A nanobody interface on a YcfA-like protein

The target is a YcfA-like protein, or possibly one domain of it. Its binding site joins helical surfaces, where charged and hydrophobic side chains mingle, to neighboring strands and loops. The binder is a nanobody of 122 residues.

Target sequence: MSKILPLPAKKVVKALENIGFEQIRQKGSHLFLRHPDGRTTIVPMHPTEKIGSGMINKIIKDAKITRNEWIELINRLILF

Starting design: QVQLVESGGALVQPGGSLRLSCAASGFLVKISNMRWYRQAPGKEREWVAGILALGGITSYEDSVEGRFTISRDDARNTVYLQMNSLKPEDTAVYYCTKTFTDDDDDGEYDYWGQGTQVTVSS

Numbering runs sequentially along each chain, without an antibody scheme. At the start, the binder's first recognition loop, CDR1, faces target Glu69, Glu72 and Leu73; CDR2 meets target Ile19 and the stretch from His35 to Arg39; and CDR3 reaches target Lys11, Lys14 and Asn18.

Every verdict on binding is a prediction from a modeled interface, with structures and outcomes alike computed rather than measured. Each mutant is made from, and compared with, the best design so far.

1. The swap p.Ile31Asn replaces a CDR1 side chain that rests against target Glu69, Glu72 and Leu73. The expectation is that it weakens binding greatly. The mutant has no reliable modeled placement, so its contacts are unknown. A polar amide probably makes a poor partner for the leucine and the hydrocarbon stems of the glutamates.

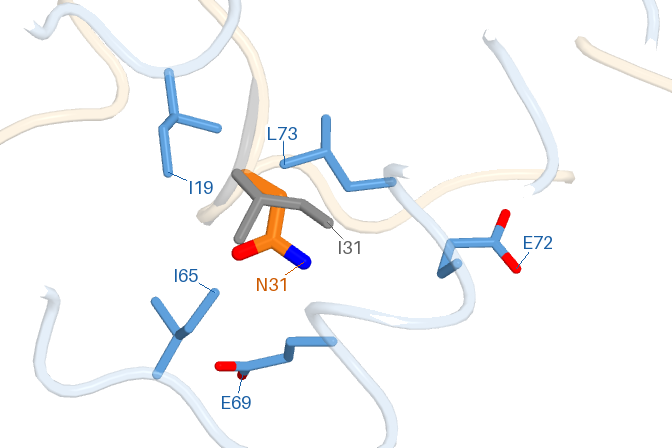
Close-up of p.Ile31Asn, with the old side chain gray, the new one orange, and target residues including Glu69, Glu72 and Leu73 blue. Each close-up shows one of several predicted models, with close polar atoms joined by dashes; some don't hold up in repeat predictions, and the text doesn't count them.

2. This mutant combines p.Phe27Trp in CDR1 with p.Leu54Ile in CDR2. Binder Phe27 only grazes target Glu72 and Arg76, whereas binder Leu54 nestles among target Ile19, His35, Arg39 and Ile65. Predicted affinity after the pair is sharply reduced, and no dependable complex emerges. Branching nearer the backbone may spoil the fit at position 54, but the larger ring at 27 could also be responsible.

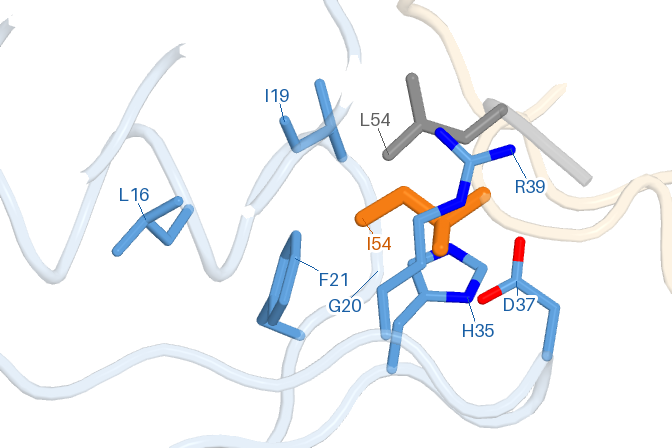
The p.Leu54Ile swap beside target Ile19, His35 and Arg39.

3. In CDR2, p.Ile57Tyr changes a residue lying against target Pro36 and Asp37. Modeling places it far below the best design so far. Its bound position is uncertain; the aromatic ring may be too bulky to sit against this target loop.

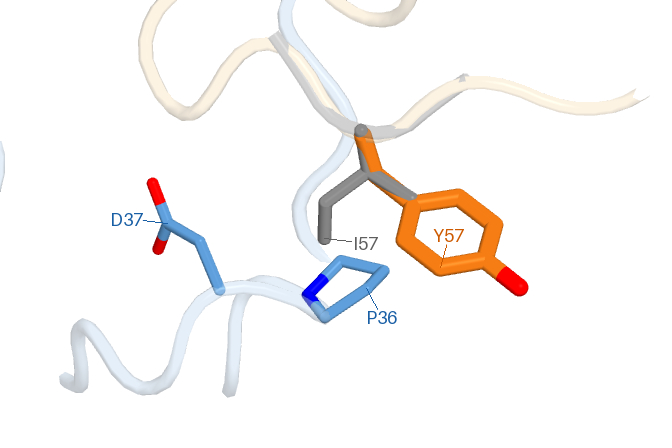
The p.Ile57Tyr swap beside target Pro36 and Asp37.

4. The swap p.Leu28Thr alters a CDR1 residue that just brushes target Glu69. It is predicted to strengthen binding and is carried forward. Binder Thr28 hydrogen-bonds to target Glu72 through both backbone and side chain, and binder Ser32 gains a hydrogen bond to target Arg76. A small hydroxyl-bearing residue seems to suit this charged part of the helix better than a loosely engaged leucine.

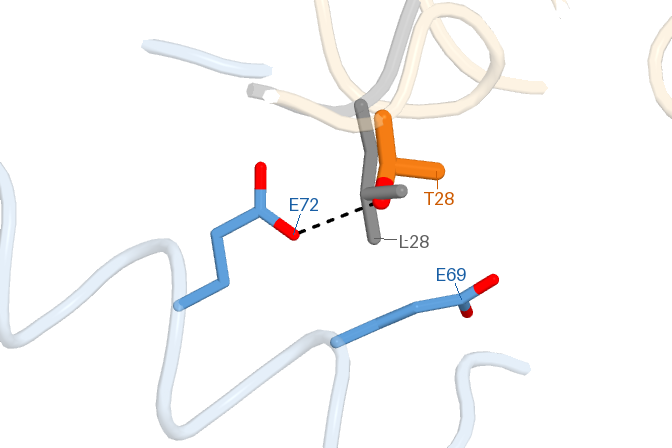
The p.Leu28Thr swap beside target Glu69 and Glu72.

5. Next, p.Thr28Glu accompanies p.Ile31Asp. Binder Thr28 bonds to target Glu72, while binder Ile31 now lies against target Arg76 as well as Glu69, Glu72 and Leu73. These swaps are expected to leave a much weaker binder. No trustworthy arrangement is found. Either new carboxylate could be repelled by the target's glutamates, besides giving up an existing contact.

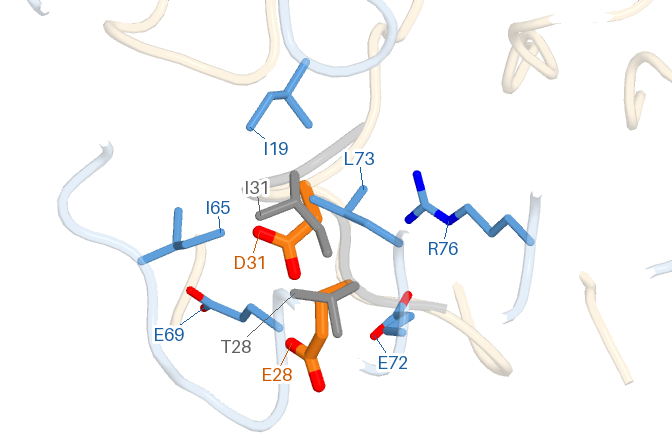
The p.Thr28Glu and p.Ile31Asp swaps near target Glu69, Glu72, Leu73 and Arg76.

6. This mutant pairs p.Ala53Pro in CDR2 with p.Lys98Trp in CDR3. Binder Ala53 touches target Ile19 and bonds through its backbone to target His35; binder Lys98 sits near the similarly charged target Arg76. The prediction is that the pair strengthens binding, and both swaps are kept. Pro53 preserves the alanine's contacts, and Trp98 lies against the arginine. Binder Ile31, Thr101 and Asp105 gain contacts with target Ile19, Asn18 and Lys14, respectively, while binder Leu52 leaves target His35. Trading charge repulsion for aromatic packing plausibly helps, though neither swap is tested alone.

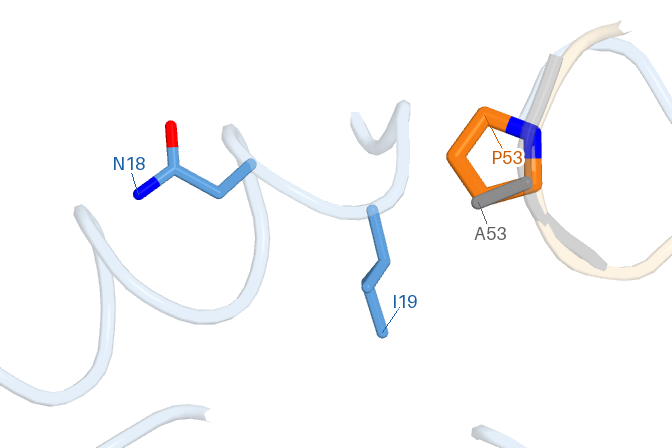
The p.Ala53Pro swap beside target Asn18 and Ile19.

7. The swap p.Ile31Glu changes the residue now surrounded by target Ile19, Glu69, Glu72, Leu73 and Arg76. Computed affinity falls steeply. The model settles on no clear binding mode, perhaps because a carboxylate would have to shed water among hydrophobic and acidic neighbors.

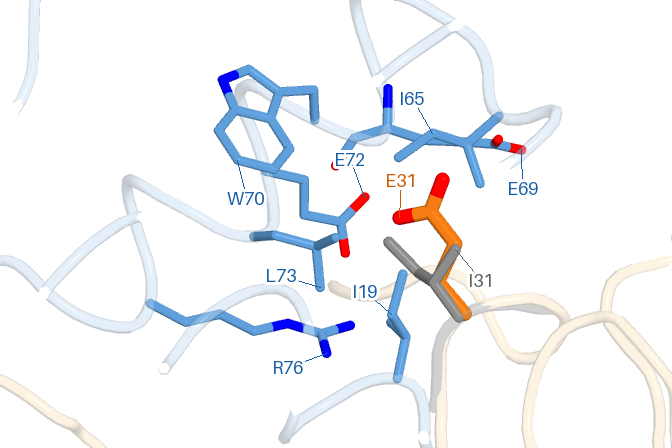
The p.Ile31Glu swap near target Ile19, Glu69, Glu72 and Leu73.

8. In CDR3, p.Asp103Lys reverses the charge of a residue that forms a salt bridge with target Lys11 and touches target Leu77. Modeling places it about level with the best design so far, and it is not adopted. Binder Lys103 merely skims target Lys14, and binder Thr101 loses its hydrogen bonds to target Asn18. These polar contacts apparently contribute little overall.

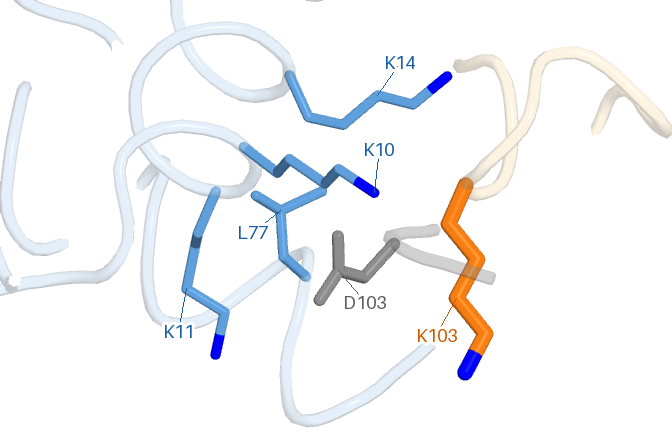
The p.Asp103Lys swap near target Lys11, Lys14 and Leu77.

9. The swap p.Pro53Arg replaces the CDR2 proline that contacts target Ile19 and bonds through its backbone to target His35. It is predicted to weaken binding severely. No credible bound structure results. A position that accepts alanine and proline may lack room for a long, charged side chain.

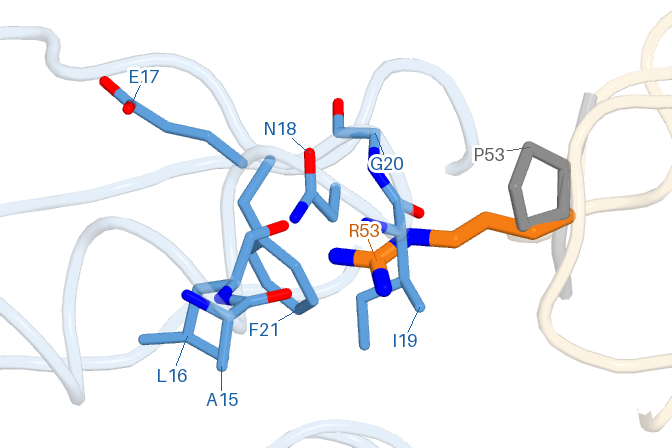
The p.Pro53Arg swap beside the target stretch from Ala15 to Phe21.

10. Here p.Ile31Asn joins p.Trp98Lys. Binder Ile31 occupies the patch around target Ile19 and Leu73, and binder Trp98 leans on target Arg76. Making both swaps is expected to give a far weaker binder. Its contacts cannot be assigned. The asparagine could suffice, as in mutant 1, and the lysine may restore repulsion with the arginine.

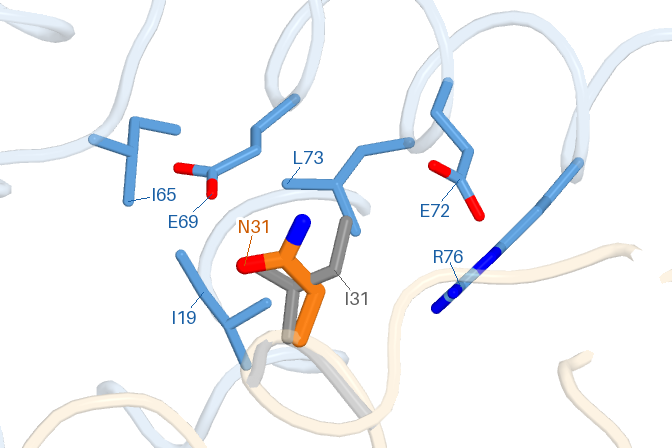
The p.Ile31Asn swap near target Ile19, Leu73 and Arg76.

11. The swap p.Asp104Leu alters a CDR3 residue with no consistent target contact. The expectation is that binding stays about the same, so the aspartate remains. Binder Leu104 lightly brushes target Leu77 and Phe80, while the salt bridge to target Lys14 passes from binder Asp105 to Asp106. The added hydrophobic contact is probably too glancing to matter.

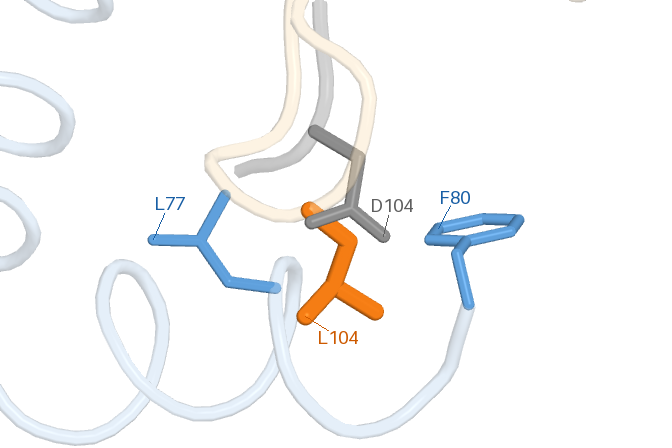
The p.Asp104Leu swap beside target Leu77 and Phe80.

12. This mutant carries p.Leu54Val and p.Asp103Thr. Binder Leu54 contacts target Ile19, His35, Arg39 and Ile65; binder Asp103 meets target Lys11 and Leu77. Predicted affinity is greatly reduced. Val54 retains only target Arg39 and Ile65, and Thr103 just grazes target Lys14. Binder Pro53 and Gly55 lose their backbone bonds to target His35 and Asp37, and binder Ile31 parts from target Ile19. Since position 103 tolerates lysine, the likelier cause is the shorter valine loosening CDR2.

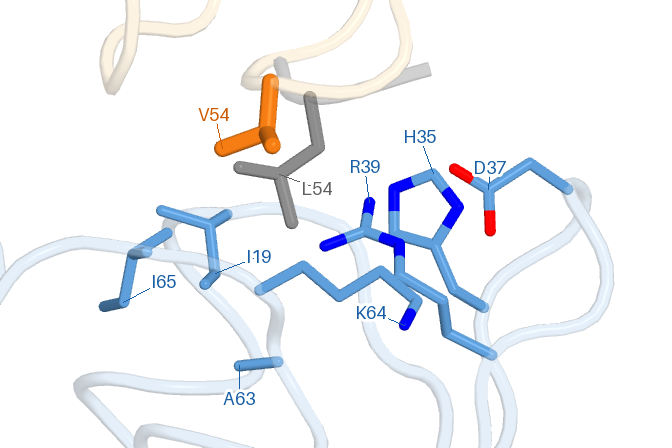
The p.Leu54Val swap near target Ile19, His35, Arg39 and Ile65.

13. In CDR3, p.Thr101Lys replaces a residue that hydrogen-bonds to target Lys14 and Asn18. The calculation puts it roughly level with the best design so far, and it is not retained. Binder Lys101 keeps only the backbone bond to target Asn18, suggesting that the threonine hydroxyl is dispensable.

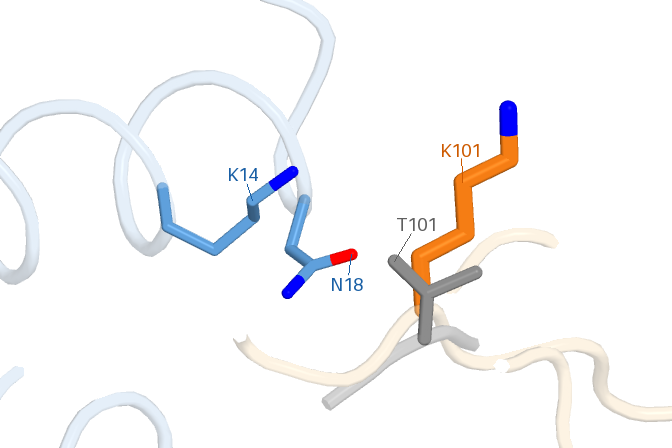
The p.Thr101Lys swap beside target Lys14 and Asn18.

14. The swaps p.Lys30Glu and p.Pro53Leu come together. Binder Lys30, in CDR1, forms a salt bridge with target Glu69, and binder Pro53 rests on target Ile19. The pair is predicted to weaken binding greatly. The complex is poorly defined; charge repulsion at position 30, crowding at 53, or both could account for the loss.

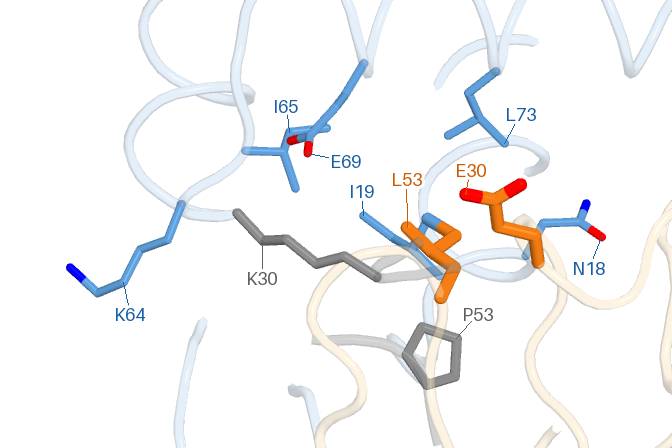
The p.Lys30Glu and p.Pro53Leu swaps near target Asn18, Ile19, Lys64 and Glu69.

15. This mutant combines p.Ile31His, at the patch around target Ile19 and Leu73, with p.Asp103Met, at the salt bridge to target Lys11. The swaps are expected to leave a much weaker binder, with no dependable placement. Earlier mutants point toward position 31, where a flat, polar ring may fit badly, but the effects are not separated.

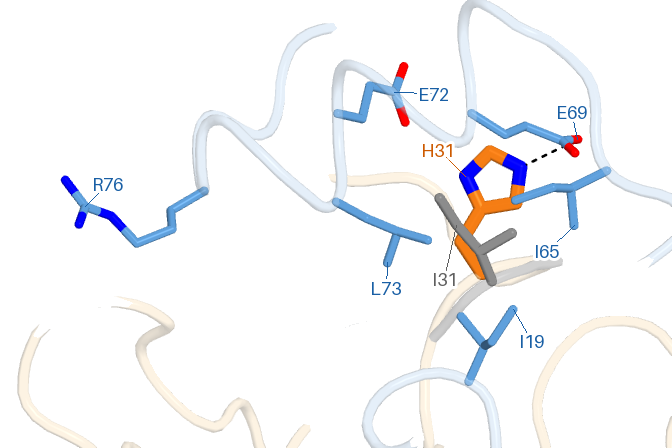
The p.Ile31His swap near target Ile19, Glu69, Leu73 and Arg76.

16. Within CDR2, p.Leu54Asp accompanies p.Ile57Thr. The leucine sits among target Ile19, His35, Arg39 and Ile65, and the isoleucine covers target Pro36 and Asp37. The prediction is that binding weakens drastically. No convincing complex is obtained. Both swaps remove hydrophobic surface, for which a possible attraction to target Arg39 seems no substitute.

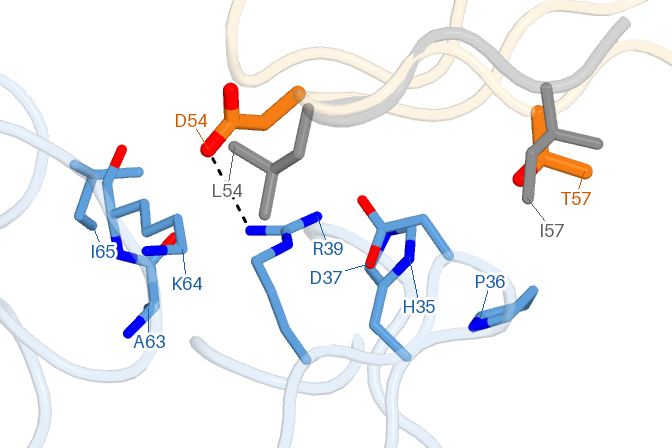
The p.Leu54Asp and p.Ile57Thr swaps near target His35, Pro36, Asp37 and Arg39.

17. The swap p.Phe27Gln changes the CDR1 ring that only skims target Glu72 and Arg76. Modeled affinity drops sharply, and the bound orientation is uncertain. Such faint contacts do not explain the result; the phenylalanine may instead support the shape of its own loop.

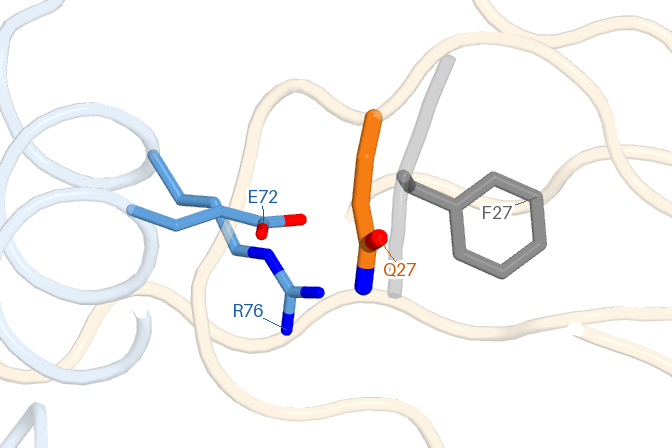
The p.Phe27Gln swap beside target Glu72 and Arg76.

18. The swap p.Ile31Trp enlarges the side chain lying among target Ile19, Glu69, Glu72, Leu73 and Arg76. Modeling places it far below the best design so far. It yields no reliable geometry. Hydrophobicity alone appears insufficient here, and the indole probably exceeds the space that isoleucine fills.

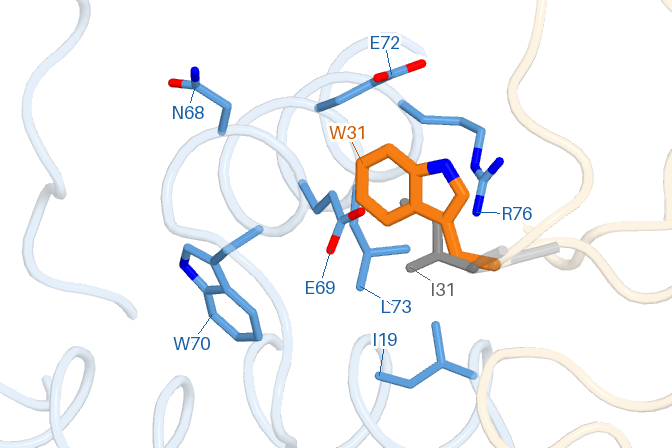
The p.Ile31Trp swap near target Ile19, Glu72, Leu73 and Arg76.

19. In CDR1, p.Lys30Arg replaces the lysine that lies along target Glu69 and pairs with its charge. It is predicted to strengthen binding and is kept. Binder Arg30 preserves the salt bridge and adds a hydrogen bond to the backbone of target Lys64. The broader guanidinium group can serve both partners, which may outweigh its closeness to the positive target Arg39.

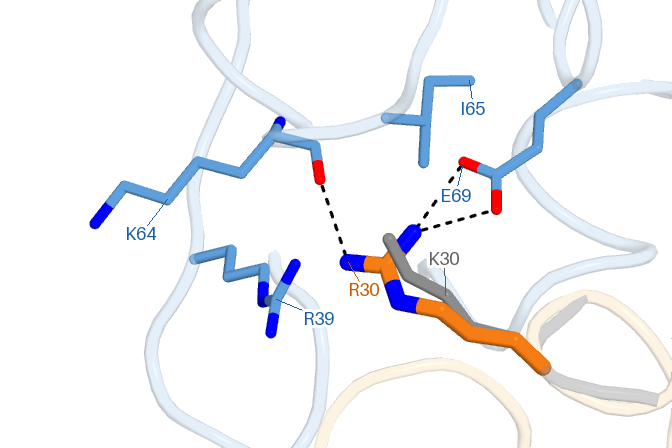
The p.Lys30Arg swap near target Arg39, Lys64, Ile65 and Glu69.

Mutant 19 is the best design overall. It carries p.Leu28Thr, p.Lys30Arg, p.Ala53Pro and p.Lys98Trp, has a confidently modeled interface, and ranks far above the start in predicted binding.

Final design: QVQLVESGGALVQPGGSLRLSCAASGFTVRISNMRWYRQAPGKEREWVAGILPLGGITSYEDSVEGRFTISRDDARNTVYLQMNSLKPEDTAVYYCTWTFTDDDDDGEYDYWGQGTQVTVSS

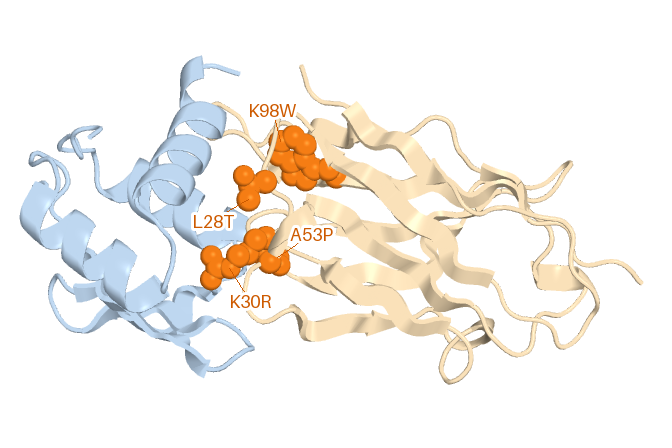
The whole final complex, with the target pale blue, the binder pale orange, and side chains that differ from the start as orange spheres.

The predictions favor a binder anchored by closely fitting aliphatic side chains in CDR1 and CDR2: Ile31 against target Ile19 and Leu73, Leu54 among target Ile19, His35, Arg39 and Ile65, and Ile57 over target Pro36 and Asp37. Around these, they favor threonine at binder position 28 to bond with target Glu72, arginine at 30 to pair with target Glu69, and retention of binder Phe27. A compact proline at binder position 53 and a tryptophan at 98, facing target Arg76, are favored as a pair.

The same predictions argue against polar, charged or oversized residues at binder position 31, and against bulky ones at 53 and 57. On the less direct evidence of paired swaps, they also discourage reshaping binder Leu54 or placing acids at 28 and 30, opposite the target's glutamates. Binder positions 101, 103 and 104 in CDR3 appear more permissive, each accepting a very different side chain with little change in predicted binding.